The binder covered a surface of a Mucorales H15 domain-containing protein made up of the N-terminal tail, a short strand, and several helical segments with an adjoining loop. This patch mixed lysines and other polar residues with a few hydrophobic side chains.

Target sequence: MAATRLSAGKIVKHLIAKNGPMTTQKLFEFVPTYPQQFVSKTHLKQKILKSLEGEGVLYKQVHRETAASKPNWQWQFRNAENVEKYKNAL

Starting nanobody: EVQLVESGGGLVQPGGSLRLSCAASGFTFSSYEMSWVRQAPGKGLEWIGEISTGGRTLYNPSLKSLVTISRDNSKNTLYLQMNSLRAEDTATYYCTAERHLPGNNILVENYWGQGTTVTVSS

The two are predicted to dock like this:
């Protein structure tokens, strides 16, 4: 029987639109929340995020909270118009 | 009716090899991304890897040296080759098929097989 569901990519876009730029570690916190879309942390990282990066939808940007902080790589939209598009789109 | 039927599971000794098959029917096999996922007893799901419609593979890095995924679109069959099997590879192995609905990048069509059990034990 067919199972129709929201795509994992749509969920990642919504989370980033709603919460702003997010690290891979922050996104991992949502794996248990969406078990039908995210099989595992590795699936989210190696399949979903890499697909969105390869499509040009998301990119990683280095971020420091202060000049002395260790850098964090945050996922964010390459095109800012997508923030409003996906913010309320679940 | 859509069906995904895994086969090739069974008892295998540590260090052995095993090839699993997933026979697909009821849909256009070549249009779907295919994946393997496993679940060890009492554990969560573990993504093994996938193969795209164009034949490109992507693997869980922790398993990459041990597994190979292939597909034969003329036989509507997905394969998982596993080598150097260990007790922790004991699991039920599932194949899955997925594609976006035509004209729609929000929703996907997703199917799972019933699984085939692999037991690695001496």
């Amino acid at each position: 029987m067919a199972a129709t569901r929201l795509s994992a990519g749509k969920i990642v876009k919504h989370l980033i639109a709603k919460n702003g730029p997010m690290t891979t570690q922050k996104l991992f916190e949502f794996v248990p929340t969406y078990p039908q879309q995210f099989v595992s942390k590795t699936h989210l990282k190696q399949k979903i995020l890499k697909s969105l990066e390869g499509e040009g939808v998301l990119y990683k940007q280095v971020h420091r909270e202060t000049a002395a902080s260790k850098p964090n790589w945050q996922w964010q939209f390459r095109n800012a118009e997508n923030v409003e598009k996906y913010k309320n789109a679940l | 009716e859509v069906q995904l039927v895994e086969s090739g599971g069974g008892l295998v000794q540590p260090g052995g090899s095993l090839r699993l098959s997933c026979a697909a029917s009821g849909f256009t096999f070549s249009s779907y991304e295919m994946s393997w996922v496993r679940q060890a007893p009492g554990k969560g799901l573990e993504w093994i890897g996938e193969i795209s419609t164009g034949g490109r593979t992507l693997y869980n890095p922790s398993l990459k040296s041990l597994v190979t995924i292939s597909r034969d679109n003329s036989k509507n069959t997905l394969y998982l080759q596993m080598n150097s099997l260990r007790a922790e590879d004991t699991a039920t192995y599932y194949c899955t098929a997925e594609r976006h609905l035509p004209g729609n990048n929000i929703l996907v069509e997703n199917y799972w097989g019933q699984g085939t059990t692999v037991t690695v034990s001496s």

Every structure and outcome here reflects how a structure prediction model saw the interface, and none was measured in a lab. Each mutant was compared with the template, the best design up to that point, and substitutions were carried forward only where stated. Numbering is sequential along each chain, not by an antibody scheme, and residues are the binder's unless assigned to the target.

## Mutant 1

E33->Y in CDR1 and L58->Q in CDR2 were together predicted to weaken binding. The pair removed a negative charge and made a hydrophobic position polar. Neither the starting design nor the mutant could be placed reliably on the target, so contacts did not explain the result.

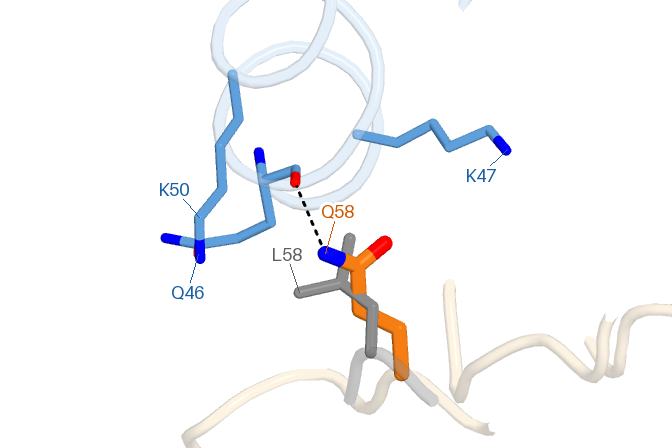
L58->Q near target Q46, K47 and K50, with the old side chain gray, the new one orange and target residues blue. Each close-up shows one of several predicted models, with close polar atoms joined by dashes; the text counts only contacts that most of the models share.

## Mutant 2

With I106->L and V108->W in CDR3, the modelled interface deteriorated. Both positions stayed hydrophobic, although tryptophan added considerable bulk. The pose remained uncertain, leaving the cause open.

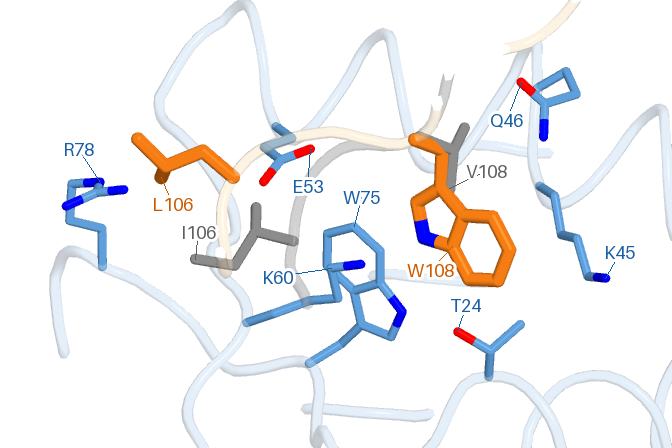
V108->W and I106->L, with the old binder laid onto the new pose, near target residues including K45, Q46 and W75.

## Mutant 3

Combining E50->Y in CDR2 with I106->T in CDR3 was predicted to impair binding. An acid became aromatic and a hydrophobic residue became small and polar, but there was again no dependable pose to interpret.

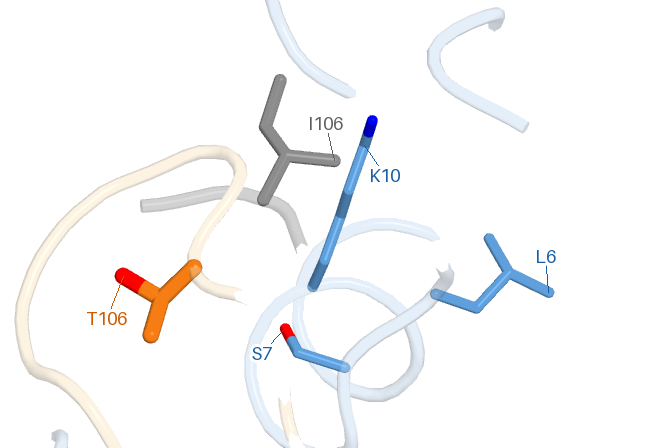
I106->T beside target L6, S7 and K10.

## Mutant 4

The single CDR3 substitution N105->G was predicted to strengthen binding greatly. The nanobody now adopted a well-defined pose, with the G105 backbone hydrogen-bonded to target S7. Since that bond needed no side chain from the binder, asparagine may have hindered the loop from settling there. This mutant became the template.

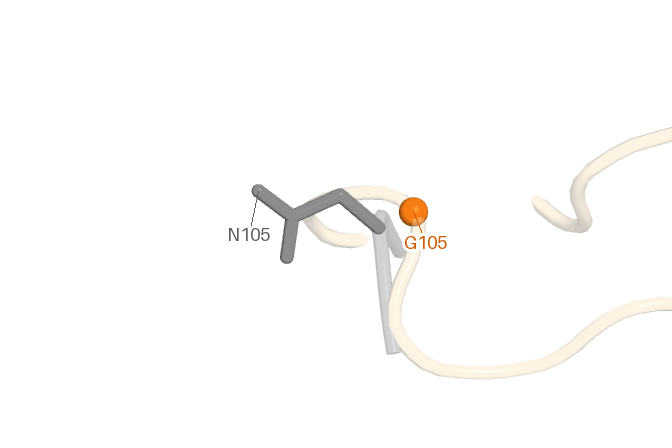
N105->G, with no target residue close enough to be drawn.

## Mutant 5

The modelled interface deteriorated sharply with E33->D in CDR1 and Y111->L in CDR3. In the template, E33 formed a salt bridge with target K47 and Y111 rested against target A2, whereas the mutant had no reliable pose. Aspartate's shorter reach or the loss of the aromatic ring could have been responsible.

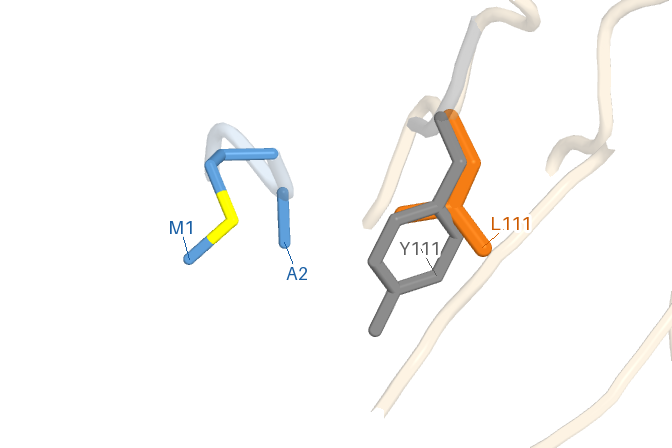
Y111->L near target M1 and A2, with the mutant laid onto the earlier design's pose.

## Mutant 6

N104->D and G105->R, neighbours in CDR3, were predicted to boost binding. N104 had made no lasting contact, while D104 formed a salt bridge with target K85. R105 kept the backbone hydrogen bond to target S7, and it also lay against target E55 and formed a salt bridge with it. Charge pairing probably helped, though neither substitution was isolated, and position 105 evidently did not require glycine. Both were carried into the template.

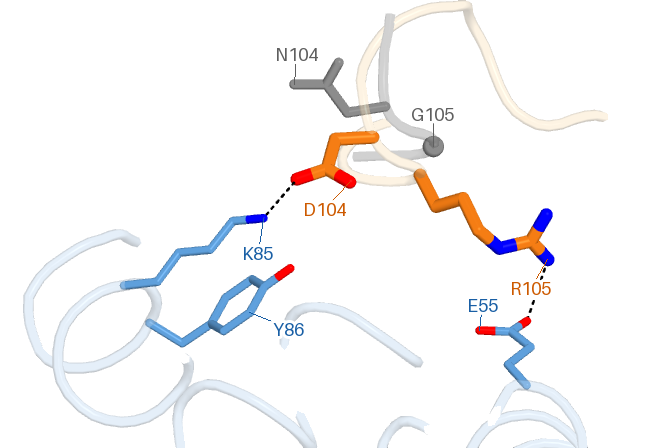
G105->R and N104->D with target E55, K85 and Y86.

## Mutant 7

H100->S with L101->H in CDR3 was predicted to diminish binding severely. H100 had only grazed target S7, as had L101 target T4, yet the pose became uncertain. Such light contacts did not explain the loss, and one or both residues may instead have supported the loop's shape.

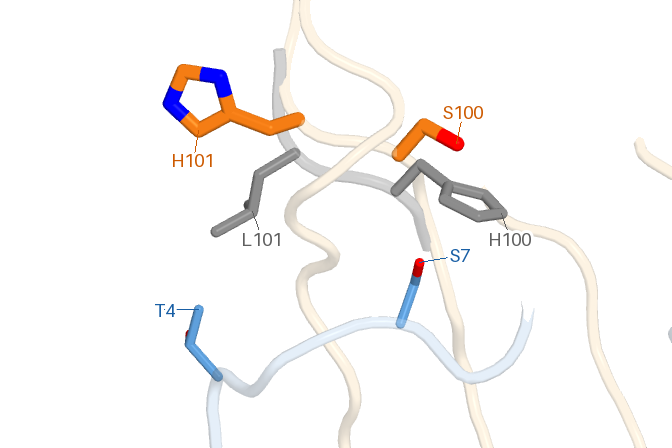
H100->S and L101->H near target T4 and S7.

## Mutant 8

On its own, I106->Y in CDR3 was predicted to impair binding substantially. I106 had hydrogen-bonded through its backbone to target S7 and packed against target K10. Y106 kept the backbone-to-backbone bond and that packing, leaned on target Y86, and hydrogen-bonded to target K85 and Y86. However, D104 lost its salt bridge, and R105 lost its bond to target S7 and its packing against target E55. The large ring may have gained its contacts by displacing the loop.

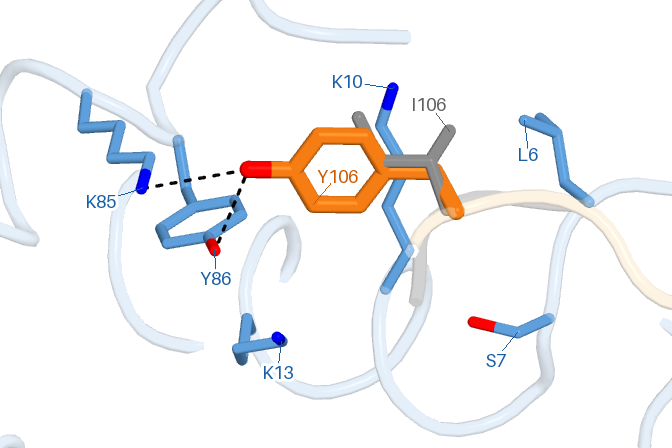
I106->Y among target S7, K10, K13, K85 and Y86.

## Mutant 9

After L107->V in CDR3, the modelled interface deteriorated markedly. L107 had nestled against T4 and L6 on the target's strand, and with valine the binder could no longer be placed with confidence. Valine is also hydrophobic, but shorter and branched nearer the backbone, which suggested that reach and shape mattered.

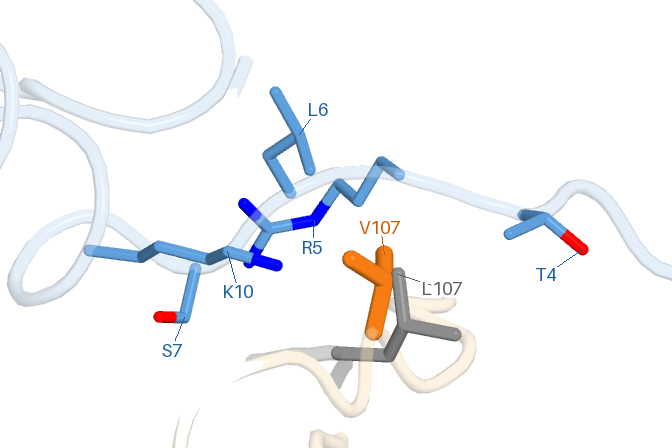
L107->V beside target T4, R5, L6, S7 and K10.

## Mutant 10

The CDR3 pair I106->S and E109->W was predicted to weaken binding greatly. I106 had engaged target S7 and K10, while E109 only brushed target A3. No trustworthy pose remained, perhaps because serine offered less packing or because tryptophan crowded the target's tail.

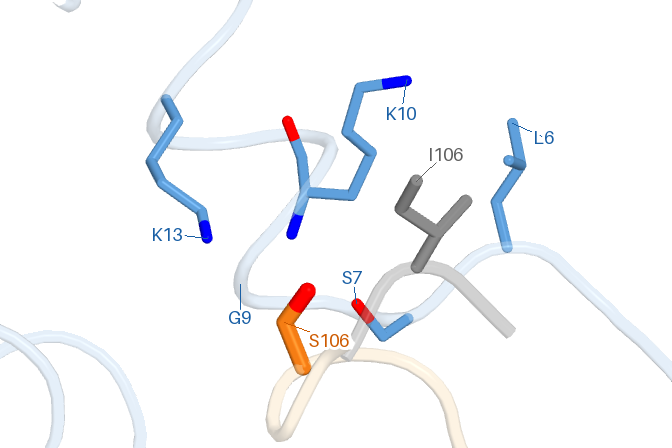
I106->S near target S7, K10 and K13, with the mutant laid onto the earlier design's pose.

## Mutant 11

Introducing P102->Y and L107->E into CDR3 was predicted to diminish binding sharply. P102 had no consistent target partner, L107 had covered target T4 and L6, and the mutant's placement was unresolved. Losing proline could have loosened the loop, and a carboxylate would probably suit leucine's site poorly.

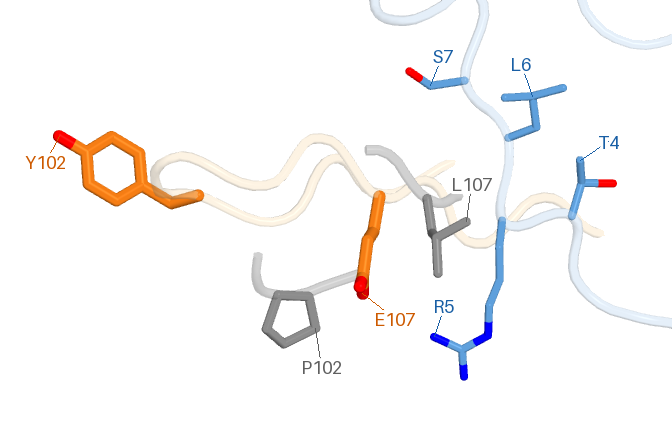
L107->E and P102->Y with target T4, R5, L6 and S7.

## Mutant 12

The modelled interface deteriorated greatly when CDR3 received L101->F and N110->Y. L101 had lightly touched target T4, and N110 had shared a backbone-to-backbone hydrogen bond with target A3. The pose became unreliable. Tyrosine could in principle make the same bond, so the bulk of either new ring was a possible cause.

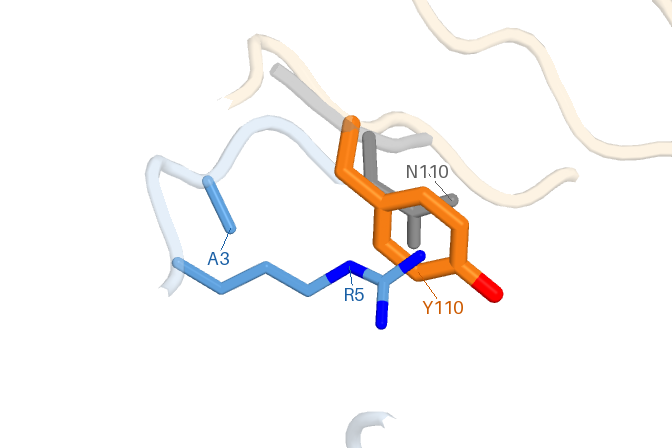
N110->Y near target A3 and R5.

## Mutant 13

D104->L together with L107->K in CDR3 was predicted to impair binding severely. These replaced the acid paired with target K85 and the leucine against target T4 and L6, and no clear pose emerged. Lysine may have been unwelcome on an already basic surface, but the two effects could not be separated.

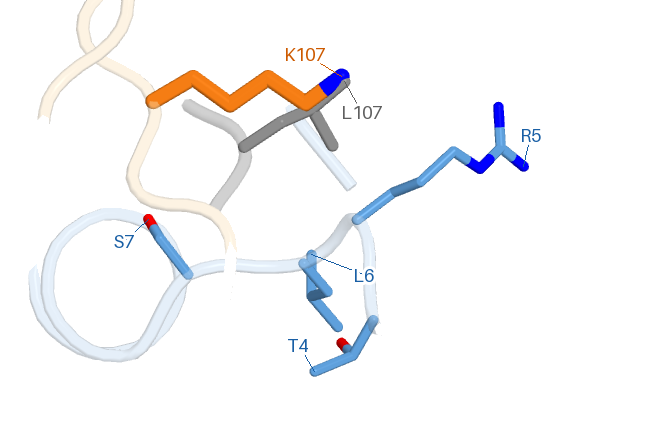
L107->K beside target T4, R5, L6 and S7.

## Mutant 14

Y111->L alone was predicted to weaken binding substantially. The tyrosine had lain against target M1 and A2, and without it the placement was uncertain. Its broad ring seemed to provide a surface that leucine could not. This substitution might therefore have sufficed for the loss in mutant 5, although the template had since changed.

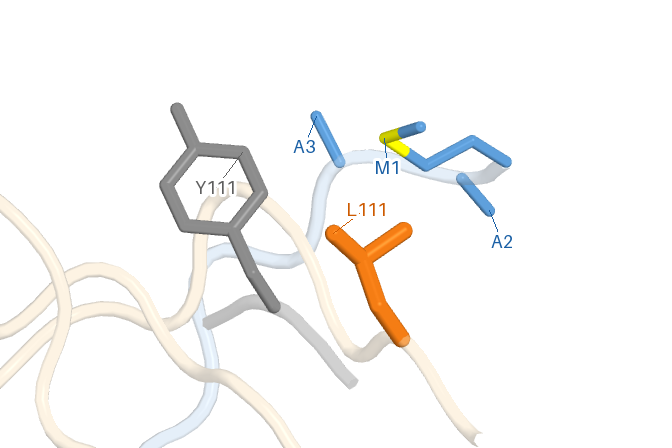
Y111->L next to target M1, A2 and A3.

## Mutant 15

With L107->E as the only substitution, the modelled interface deteriorated steeply. The pose that had held leucine against target T4 and L6 was no longer dependable, even with P102 intact. Alongside the valine and lysine mutants, this pointed to a site favouring a nonpolar side chain of leucine's length.

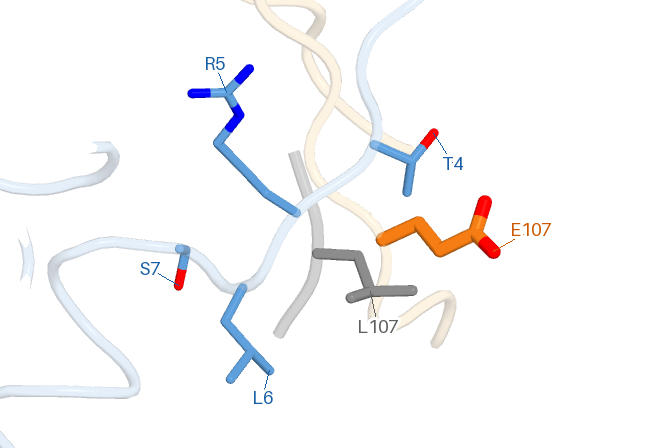
L107->E near target T4, R5, L6 and S7, with the mutant laid onto the earlier design's pose.

## Mutant 16

E50->Q in CDR2 and I106->D in CDR3 were predicted to improve binding. Q50 still packed against target K47, with a hydrogen bond replacing the salt bridge. D106 retained isoleucine's backbone-to-backbone bond with target S7 and its packing on target K10, though not the other bond to that serine. It added a salt bridge to target K13, plus packing and a hydrogen bond with target Y86.

Meanwhile, D104 lost its salt bridge to target K85, and R105 stopped packing against target E55. A compact acid beside the target's lysines may have outweighed those losses, but Q50 could also have contributed. Both substitutions entered the template.

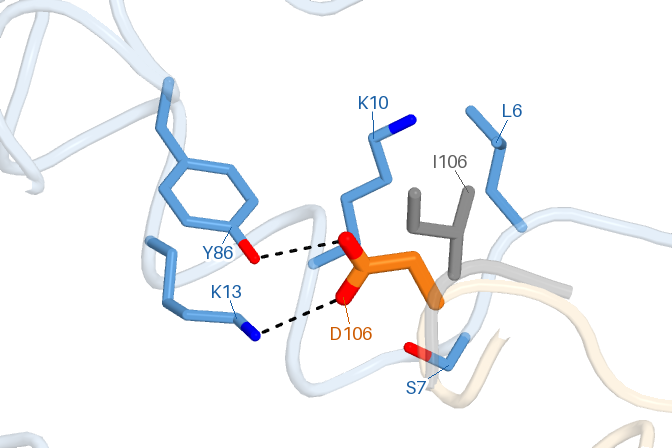
I106->D among target L6, S7, K10, K13 and Y86.

## Mutant 17

Pairing E33->Q in CDR1 with Y111->N in CDR3 was predicted to diminish binding greatly. The salt bridge from position 33 to target K47 dwindled to a marginal contact, and Q50 lost its hydrogen bond to the same lysine. N111 still met target A2 but no longer covered target M1. Either weakened site could have driven the decline.

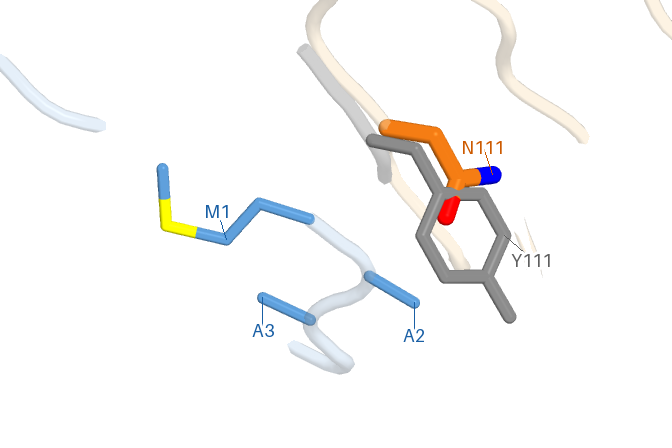
Y111->N next to target M1, A2 and A3.

## What this target wants from a binder

Mutant 16 ranked highest and was predicted to bind far better than the starting design. It differed by E50->Q, N104->D, N105->R (by way of glycine) and I106->D.

Final sequence: EVQLVESGGGLVQPGGSLRLSCAASGFTFSSYEMSWVRQAPGKGLEWIGQISTGGRTLYNPSLKSLVTISRDNSKNTLYLQMNSLRAEDTATYYCTAERHLPGDRDLVENYWGQGTTVTVSS

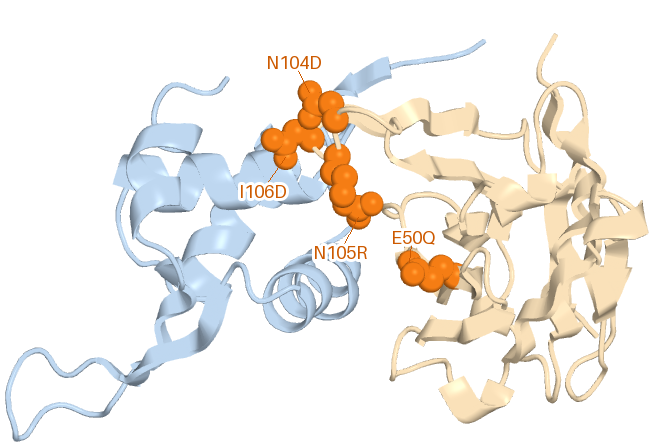
The whole final complex, with the target pale blue, the binder pale orange and side chains that differ from the start as orange spheres.

The predictions favoured a CDR3 running along the target's N-terminal segment, with the backbones of D106, V108 and N110 bonded to those of target S7, R5 and A3, respectively. They preferred leucine at 107 against target L6 and tyrosine at 111 over target M1 and A2. Complementary charges accompanied the gains, with arginine at 105 facing target E55 and aspartate at 106 facing target K13, although each arrived with a second substitution.

A second patch centred on target K47, which was met by glutamate at 33, glutamine at 50 and leucine at 58. Framework residues V37, L45, W47, N60 and P61, none of them varied, together covered target V39, T42, H43, Q46 and K47.

The predictions disfavoured asparagine at 105, a bulky ring at 106, a shorter or charged residue at 107, and loss of the ring at 111. Changes at 33, 100 to 102, 109 and 110 also fared poorly, but were seen only in pairs. Overall, the models favoured side chains that matched local charge and shape while leaving CDR3 paired with the target's backbone.